The target is a barstar (barnase inhibitor) domain-containing protein from Cyanobacteriota.

Target sequence: MNQHVAFMTSQPSPVVAANRQPTVEKVIEALSGQGIQVFYLDGREIYNKETFLTKAATAMNFPSYFGGNWDAFEECITDLTWYPAEKYVVIYERPDILAQADPTAWQTALDILRAAEEYWQAKNIPLNVFLLN

Starting antibody Fv, numbered sequentially along each chain: VH: EVQLVQSGAEVKKPGASVKVSCKASGYTFTKYKMHWVRQAPGQGLEWIGYIYPPLGRTTYARKFQGRVTMTADTSTSTVYMELSSLRSEDTAVYYCAREARGGQGYFDYWGQGTLVTVSS VL: DVQVTQSPSSLSASVGDRVTITCRSSQSLINSIGKNTLSWYLHKPGKAPQLLIYEASKRASGVPDRFSGSGSGTDFTLTISSLQPEDFATYYCQQYLDSPITFGQGTKVEIK

A model of the two together, with the target as the first chain:
Amino acid sequence: MNQHVAFMTSQPSPVVAANRQPTVEKVIEALSGQGIQVFYLDGREIYNKETFLTKAATAMNFPSYFGGNWDAFEECITDLTWYPAEKYVVIYERPDILAQADPTAWQTALDILRAAEEYWQAKNIPLNVFLLN
Amino acid sequence: EVQLVQSGAEVKKPGASVKVSCKASGYTFTKYKMHWVRQAPGQGLEWIGYIYPPLGRTTYARKFQGRVTMTADTSTSTVYMELSSLRSEDTAVYYCAREARGGQGYFDYWGQGTLVTVSS
Amino acid sequence: DVQVTQSPSSLSASVGDRVTITCRSSQSLINSIGKNTLSWYLHKPGKAPQLLIYEASKRASGVPDRFSGSGSGTDFTLTISSLQPEDFATYYCQQYLDSPITFGQGTKVEIK
Repeated sequence: MNQHVAFMTSQPSPVVAANRQPTVEKVIEALSGQGIQVFYLDGREIYNKETFLTKAATAMNFPSYFGGNWDAFEECITDLTWYPAEKYVVIYERPDILAQADPTAWQTALDILRAAEEYWQAKNIPLNVFLLN
Repeated sequence: EVQLVQSGAEVKKPGASVKVSCKASGYTFTKYKMHWVRQAPGQGLEWIGYIYPPLGRTTYARKFQGRVTMTADTSTSTVYMELSSLRSEDTAVYYCAREARGGQGYFDYWGQGTLVTVSS
Repeated sequence: DVQVTQSPSSLSASVGDRVTITCRSSQSLINSIGKNTLSWYLHKPGKAPQLLIYEASKRASGVPDRFSGSGSGTDFTLTISSLQPEDFATYYCQQYLDSPITFGQGTKVEIK
């Protein structure tokens, strides 16, 4: 079972159900206005390991020393010293594209995102991943 | 200054286990992976595996799966490598090596090495 | 697994000589962000290995500029422009594109 769906927060005001870019943009604006550091992954551009790693590095502003592999992604997403915050949110739109095109990469990315959520929760700095189709 | 200080030489009999320590200082221990690499007499460098201390995540070379266990103690900034079911072929100098930050994959600092001798 | 092979296995040279060691990879070492994942180490008997070059061509801190690295993709070269007495050692290339990490078999450089 994908734990990332289970971490969608309930809010006092409803978050508009995501469809295309404008709806997701409003969610990002609302979260950023609450002082949450938001990272956006546009899954329309993500269809294999290489595009996932490239887009994640850009979205999370990984340092120029980023190693460009899954182990490096795990290390950087559990570091984030270049983007200190009291809360993090990852919004990943259209993850189904990667899931269909490269299921092994999809499973690896999910496993790392799940591990990152657990790590940050133990630090009392929530990092939550929202999967939007 | 970055330092990796390893435990002293060990002499073991076949079938025993050995646990080598590597104490790190001079950097933020939880931001870097620690690798183990060995060199048997007359041989080249052989990668054993790594540990990522904040998660306890390990990856081992296939040759060592089932015989090696790596652990980290973040309170003492120390990594341990335990190798079990020792054979004479396991006689080697064992090095800990710090991977450059961000999963870069190369090793910028090395411990002084620990000679493990396996003989009957 | 990614394999790297060094050439030559050994060589003898005089102080002041230009020495060249090659490393060939079984597949491209360019990673998803466009960097060459190849490093070079110097290893003397009784001492820890020492990083010389990373990213194929970047010199590590404190490494003399007589050491240089070049190449991309599958073919890489370590050059010592003017060999010094302290440079006799075994040199290793290492790929770090993916696990398992692998080293070349080593090149022993002996000073005549």

Every structure and outcome described here is a computational prediction, not a measurement.

## Step 1: VH G102I

The edit G102I, in CDR-H3, gives a far poorer predicted binder than the starting design. The backbone of VH Gly102 hydrogen-bonds to target Glu75 and to the backbone of target Gly67, whereas the isoleucine variant cannot be placed reliably on the target. Glycine probably allows a close approach or loop shape that a branched side chain disturbs. The starting design remains the running best.

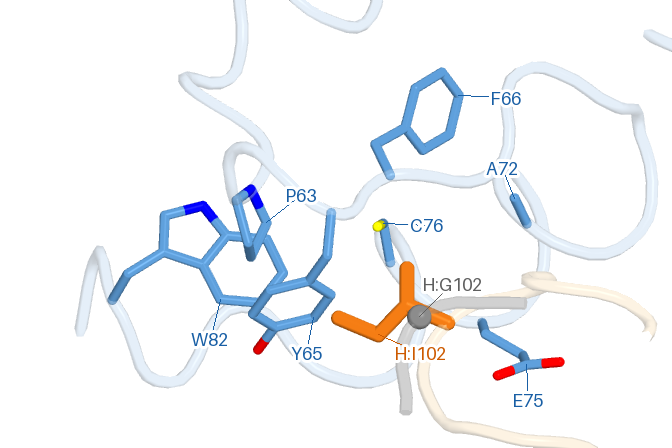
VH G102I is shown near target Tyr65, Phe66, Ala72 and Glu75, with the old side chain gray, the new one orange and target residues blue. These views use one predicted model apiece and draw its polar contacts as dashes; the text counts only contacts that most of the models share.

## Step 2: VH K31R

With K31R in CDR-H1, predicted binding is about the same. VH Lys31 rests against target Asp79 and forms a salt bridge with it. Arginine preserves the positive charge and both interactions, and adds a hydrogen bond to the backbone of target Thr78. The extra bond brings no evident benefit, and lysine stays.

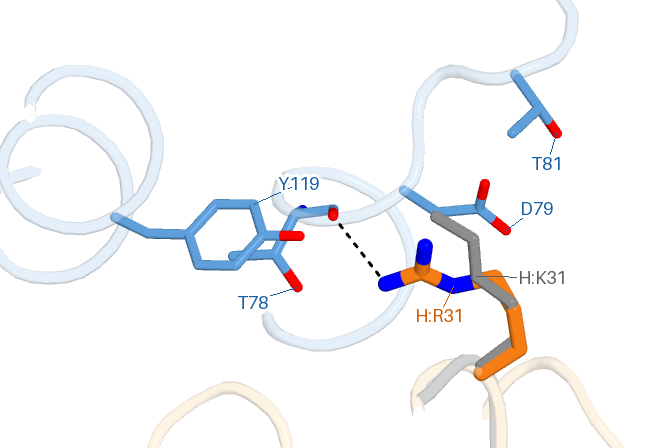
VH K31R is shown with target Thr78, Asp79, Thr81 and Tyr119.

## Step 3: VL S32F

The variant carrying S32F in CDR-L1 is predicted to bind better. VL Ser32 touches target Glu50 and hydrogen-bonds to the backbone of target Gly68. Phenylalanine gives up that bond and lies against target Glu50, Leu53 and Gly68, while neighbouring VL Asn31 loses its hydrogen bond to the backbone of target Gly67. Covering the nonpolar leucine with an aromatic ring plausibly outweighs these polar losses. This design becomes the running best.

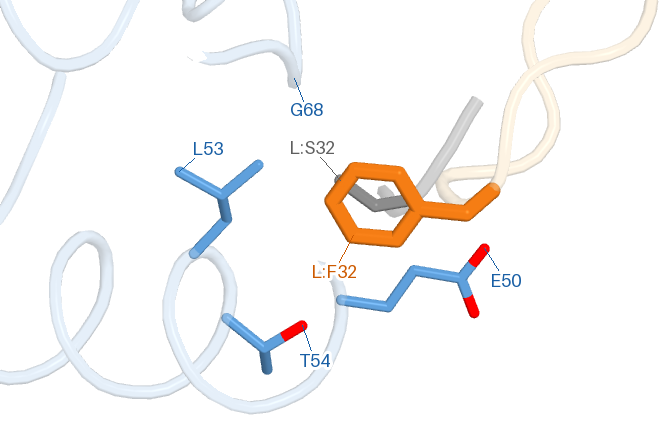
VL S32F is shown with target Glu50, Leu53, Thr54 and Gly68.

## Step 4: VL I33N

At the adjacent position, I33N yields a poorer predicted binder. VL Ile33 sits against target Gly68, whereas asparagine hydrogen-bonds to the backbone of target Phe66. VL Asn31 also recovers its bond to target Gly67, and VL Phe32 gains contact with target Phe66. An amide must shed water to enter an interface, so the new interactions may fail to repay that cost and the loss of nonpolar contact. Isoleucine is retained.

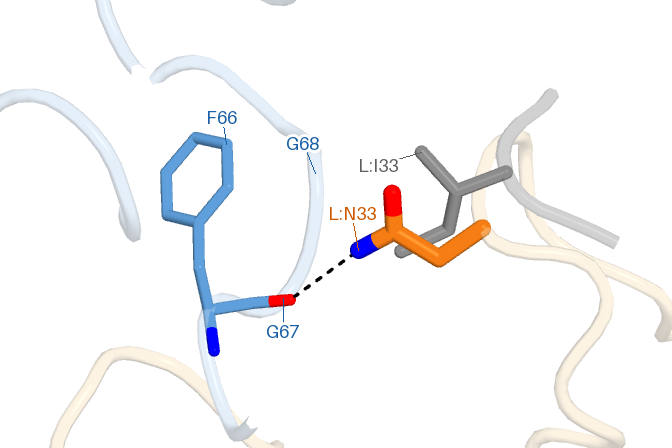
VL I33N is shown with target Phe66, Gly67 and Gly68.

## Step 5: VH K31T

Back in CDR-H1, K31T leaves predicted binding essentially unchanged. The short, neutral threonine loses the lysine's salt bridge to target Asp79 and only grazes that residue and target Glu75. Taken with step 2, this suggests that the bridge contributes little, as is common for charge pairs open to water. The running best keeps lysine.

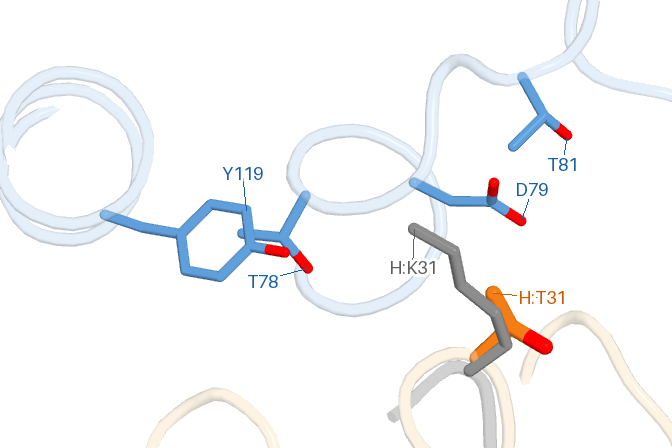
VH K31T is shown with target Thr78, Asp79, Thr81 and Tyr119.

## Step 6: VH G103M

After G103M in CDR-H3, the Fv is predicted to bind far worse. VH Gly103 uses its backbone to hydrogen-bond with target Asn69 and Glu75. With methionine, no dependable arrangement of the complex emerges, so there are no new contacts to compare. A likely explanation is that a backbone lying so near the target leaves little room for a long side chain. The edit is discarded.

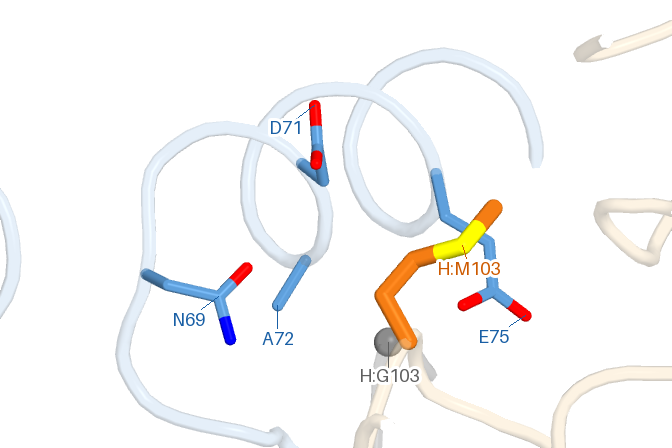
VH G103M is shown with target Asn69, Asp71, Ala72 and Glu75.

## Step 7: VH Q104R

One residue further along CDR-H3, Q104R makes a better predicted binder. Glutamine and arginine both lie against target Tyr65, and the contacts change elsewhere. Salt bridges appear between VH Lys33 and target Glu74 and between VH Arg57 and target Asp71, and VH Tyr52 now touches target Glu74. Hydrogen bonds disappear between VH Arg101 and target Thr81 and between VL Lys35 and the backbone of target Ser64.

Arginine may suit an aromatic neighbour on an acidic surface, although its own contacts do not establish the cause. The edit joins VL S32F in the running best.

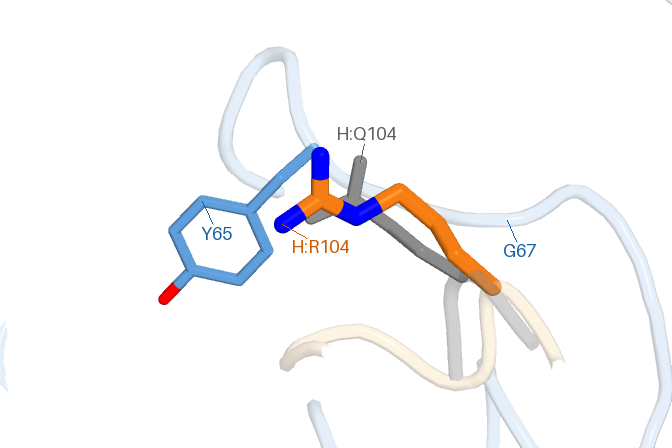
VH Q104R is shown with target Tyr65 and Gly67.

## Step 8: VH R104I

At the same position, R104I produces a much poorer predicted binder. Where arginine rests on target Tyr65, isoleucine scarcely reaches either that residue or target Gly67, and VH Arg57 loses its salt bridge to target Asp71. Both glutamine and arginine maintain the tyrosine contact, which suggests a need for a long, flexible side chain with a polar end. Arginine stays.

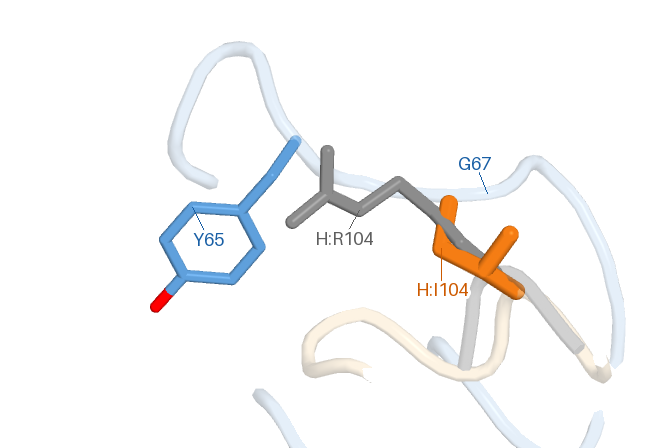
VH R104I is shown with target Tyr65 and Gly67.

## Step 9: VH K33R

With K33R in CDR-H1, the design is predicted to bind better. VH Lys33 touches target Asp71, hydrogen-bonds to its backbone and forms salt bridges with target Glu74 and Glu75. Arginine keeps all of these, adding a salt bridge to target Asp71 and close contact with target Glu75. Its broad guanidinium group seems better able to span this cluster of helical carboxylates than lysine's compact amino group. The edit is carried forward with VL S32F and VH Q104R.

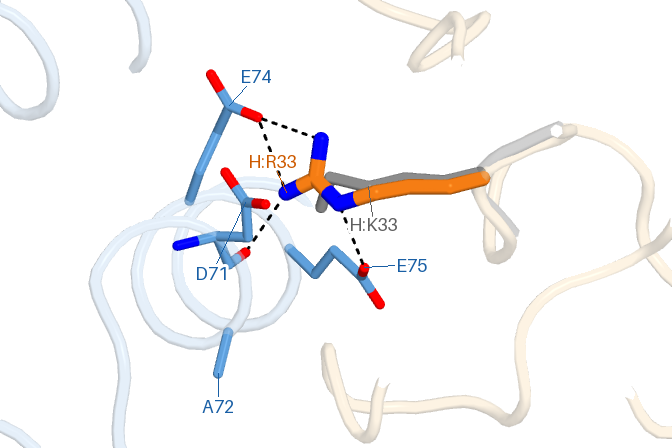
VH K33R is shown with target Asp71, Ala72, Glu74 and Glu75.

## Step 10: VH R33H

Changing that arginine through R33H gives a far poorer predicted binder. Histidine touches target Asp71, Glu74 and Glu75 and hydrogen-bonds to Glu75, but forms none of arginine's salt bridges. VH Arg57 also loses its bridge to target Asp71, which now lies near the similarly charged VH Glu99.

A new contact between VH Leu55 and target Ala115 and a salt bridge between VL Asp98 and target Lys49 do not compensate. The shorter, mostly neutral histidine probably leaves the acidic cluster without enough countercharge. The running best is unchanged.

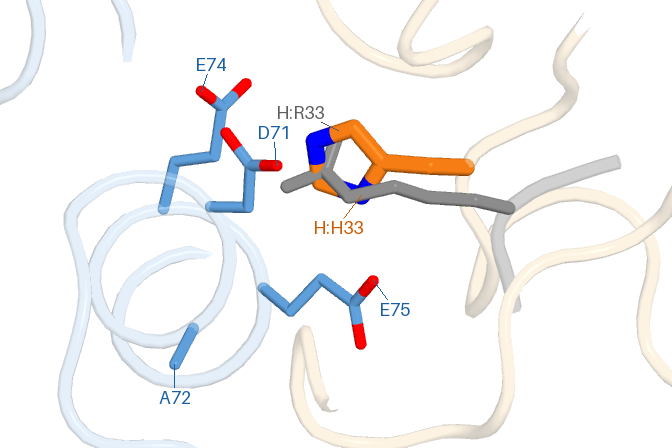
VH R33H is shown with target Asp71, Ala72, Glu74 and Glu75.

## Step 11: VH R57N

The CDR-H2 variant R57N is predicted to bind much worse. VH Arg57 lies against target Glu74 and pairs its charge with both that residue and target Asp71. The asparagine variant has no trustworthy modelled position on the target. Because asparagine lacks both reach and charge, the result suggests that the acidic helix needs a positive partner here too. Arginine is kept.

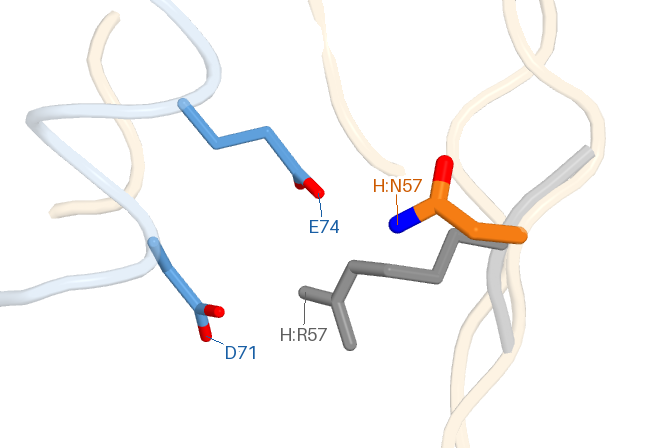
VH R57N is laid onto the earlier design's pose, beside target Asp71 and Glu74.

## Step 12: VH G102V

In CDR-H3, G102V makes the design a far poorer predicted binder. Valine preserves glycine's backbone hydrogen bonds to target Gly67 and Glu75 and adds contacts with target Tyr65, Phe66, Ala72 and Cys76. Meanwhile, VH Arg101 no longer rests against target Tyr65.

These contacts alone do not explain so large a decline. Together with step 1, the result points to crowding or backbone strain from a β-branched side chain. Glycine remains.

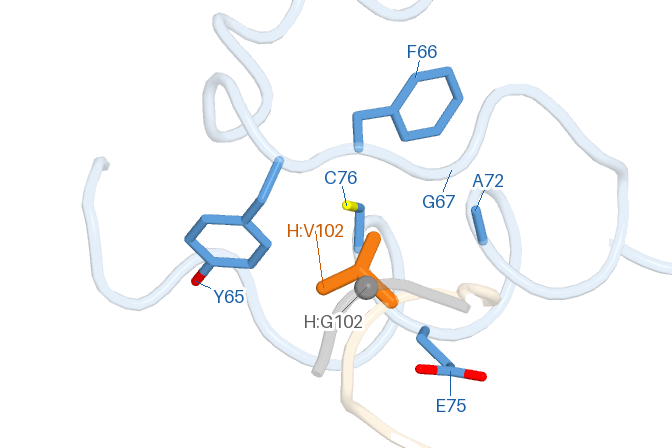
VH G102V is shown with target Tyr65, Phe66, Gly67, Ala72, Glu75 and Cys76.

## Step 13: VH R33Y

With R33Y in CDR-H1, the Fv is predicted to bind far worse. Arginine's salt bridges to target Asp71, Glu74 and Glu75 are unavailable to a neutral tyrosine, and the modelled complex is too uncertain for its contacts to be read. As with histidine, a rigid ring appears to be no substitute for a flexible cation. The edit is dropped.

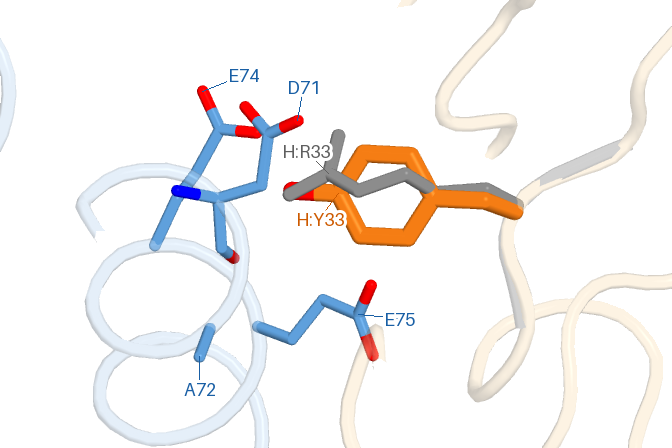
VH R33Y is laid onto the earlier design's pose, beside target Asp71, Ala72, Glu74 and Glu75.

## Step 14: VH Y52V

The edit Y52V, in CDR-H2, results in a poorer predicted binder. VH Tyr52 lies across target Glu74 and Glu75 and hydrogen-bonds to target Thr78, whereas valine merely brushes Glu74. VH Arg33 loses its salt bridges to target Asp71 and Glu74, and VH Lys31 loses its packing against target Asp79, although VH Arg101 gains a bridge to target Glu75. The tyrosine may therefore both engage the helix and help position nearby side chains. It is retained.

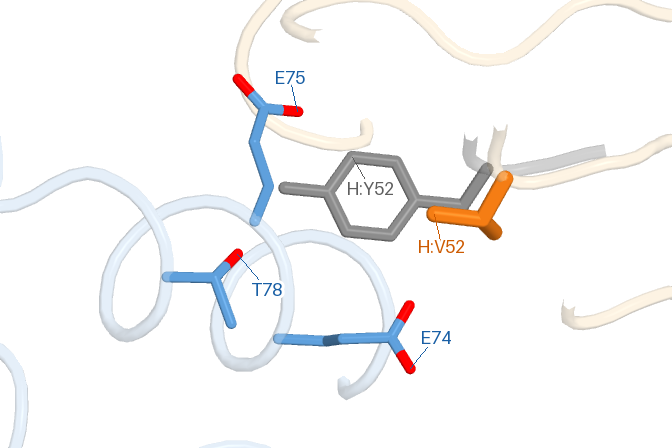
VH Y52V is shown with target Glu74, Glu75 and Thr78.

## The resulting design

The best design overall combines VL S32F + VH Q104R + VH K33R. It is a far better predicted binder than the starting Fv, and its interface is modelled with confidence.

Final sequence: VH: EVQLVQSGAEVKKPGASVKVSCKASGYTFTKYRMHWVRQAPGQGLEWIGYIYPPLGRTTYARKFQGRVTMTADTSTSTVYMELSSLRSEDTAVYYCAREARGGRGYFDYWGQGTLVTVSS VL: DVQVTQSPSSLSASVGDRVTITCRSSQSLINFIGKNTLSWYLHKPGKAPQLLIYEASKRASGVPDRFSGSGSGTDFTLTISSLQPEDFATYYCQQYLDSPITFGQGTKVEIK

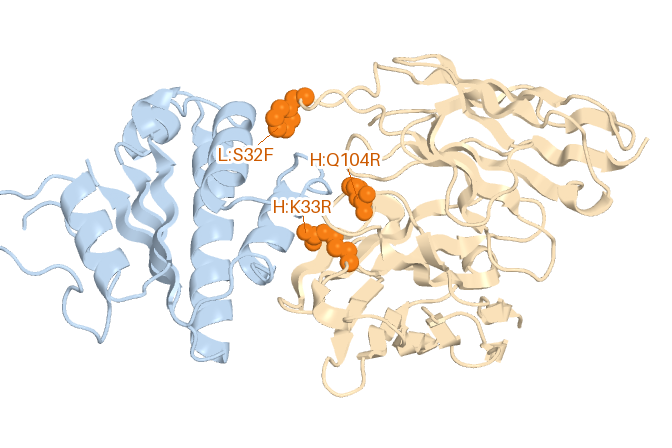
The whole final complex is shown with the target pale blue, the binder pale orange and the side chains that differ from the start as orange spheres.

## What this target wants

The predictions favor long, positively charged side chains facing the target's acidic Asp71, Glu74 and Glu75. Arginine is the best residue tried at both VH 33 and VH 57, with VH Tyr52 supplying a ring and a hydroxyl against the same helix. VH Tyr50, Leu55 and Arg101 also contact the target, but their importance is untested.

In CDR-H3, the predictions favor glycine at VH 102 and 103, where the backbone makes the hydrogen bonds, and arginine at VH 104 beside target Tyr65. In CDR-L1, they favor nonpolar side chains: VL Phe32 against target Glu50, Leu53 and Gly68, with VL Ile33 alongside. VH 31 is tolerant, accepting lysine, arginine or threonine about equally.

The changes to avoid, on these predictions, are bulky or branched replacements for the two glycines, neutral rings at VH 33, shorter uncharged side chains such as valine at VH 52, asparagine at VH 57 and isoleucine at VH 104, and a small amide at VL 33. Added contacts alone do not ensure better predicted binding, since charge, reach and room for the backbone all appear to matter.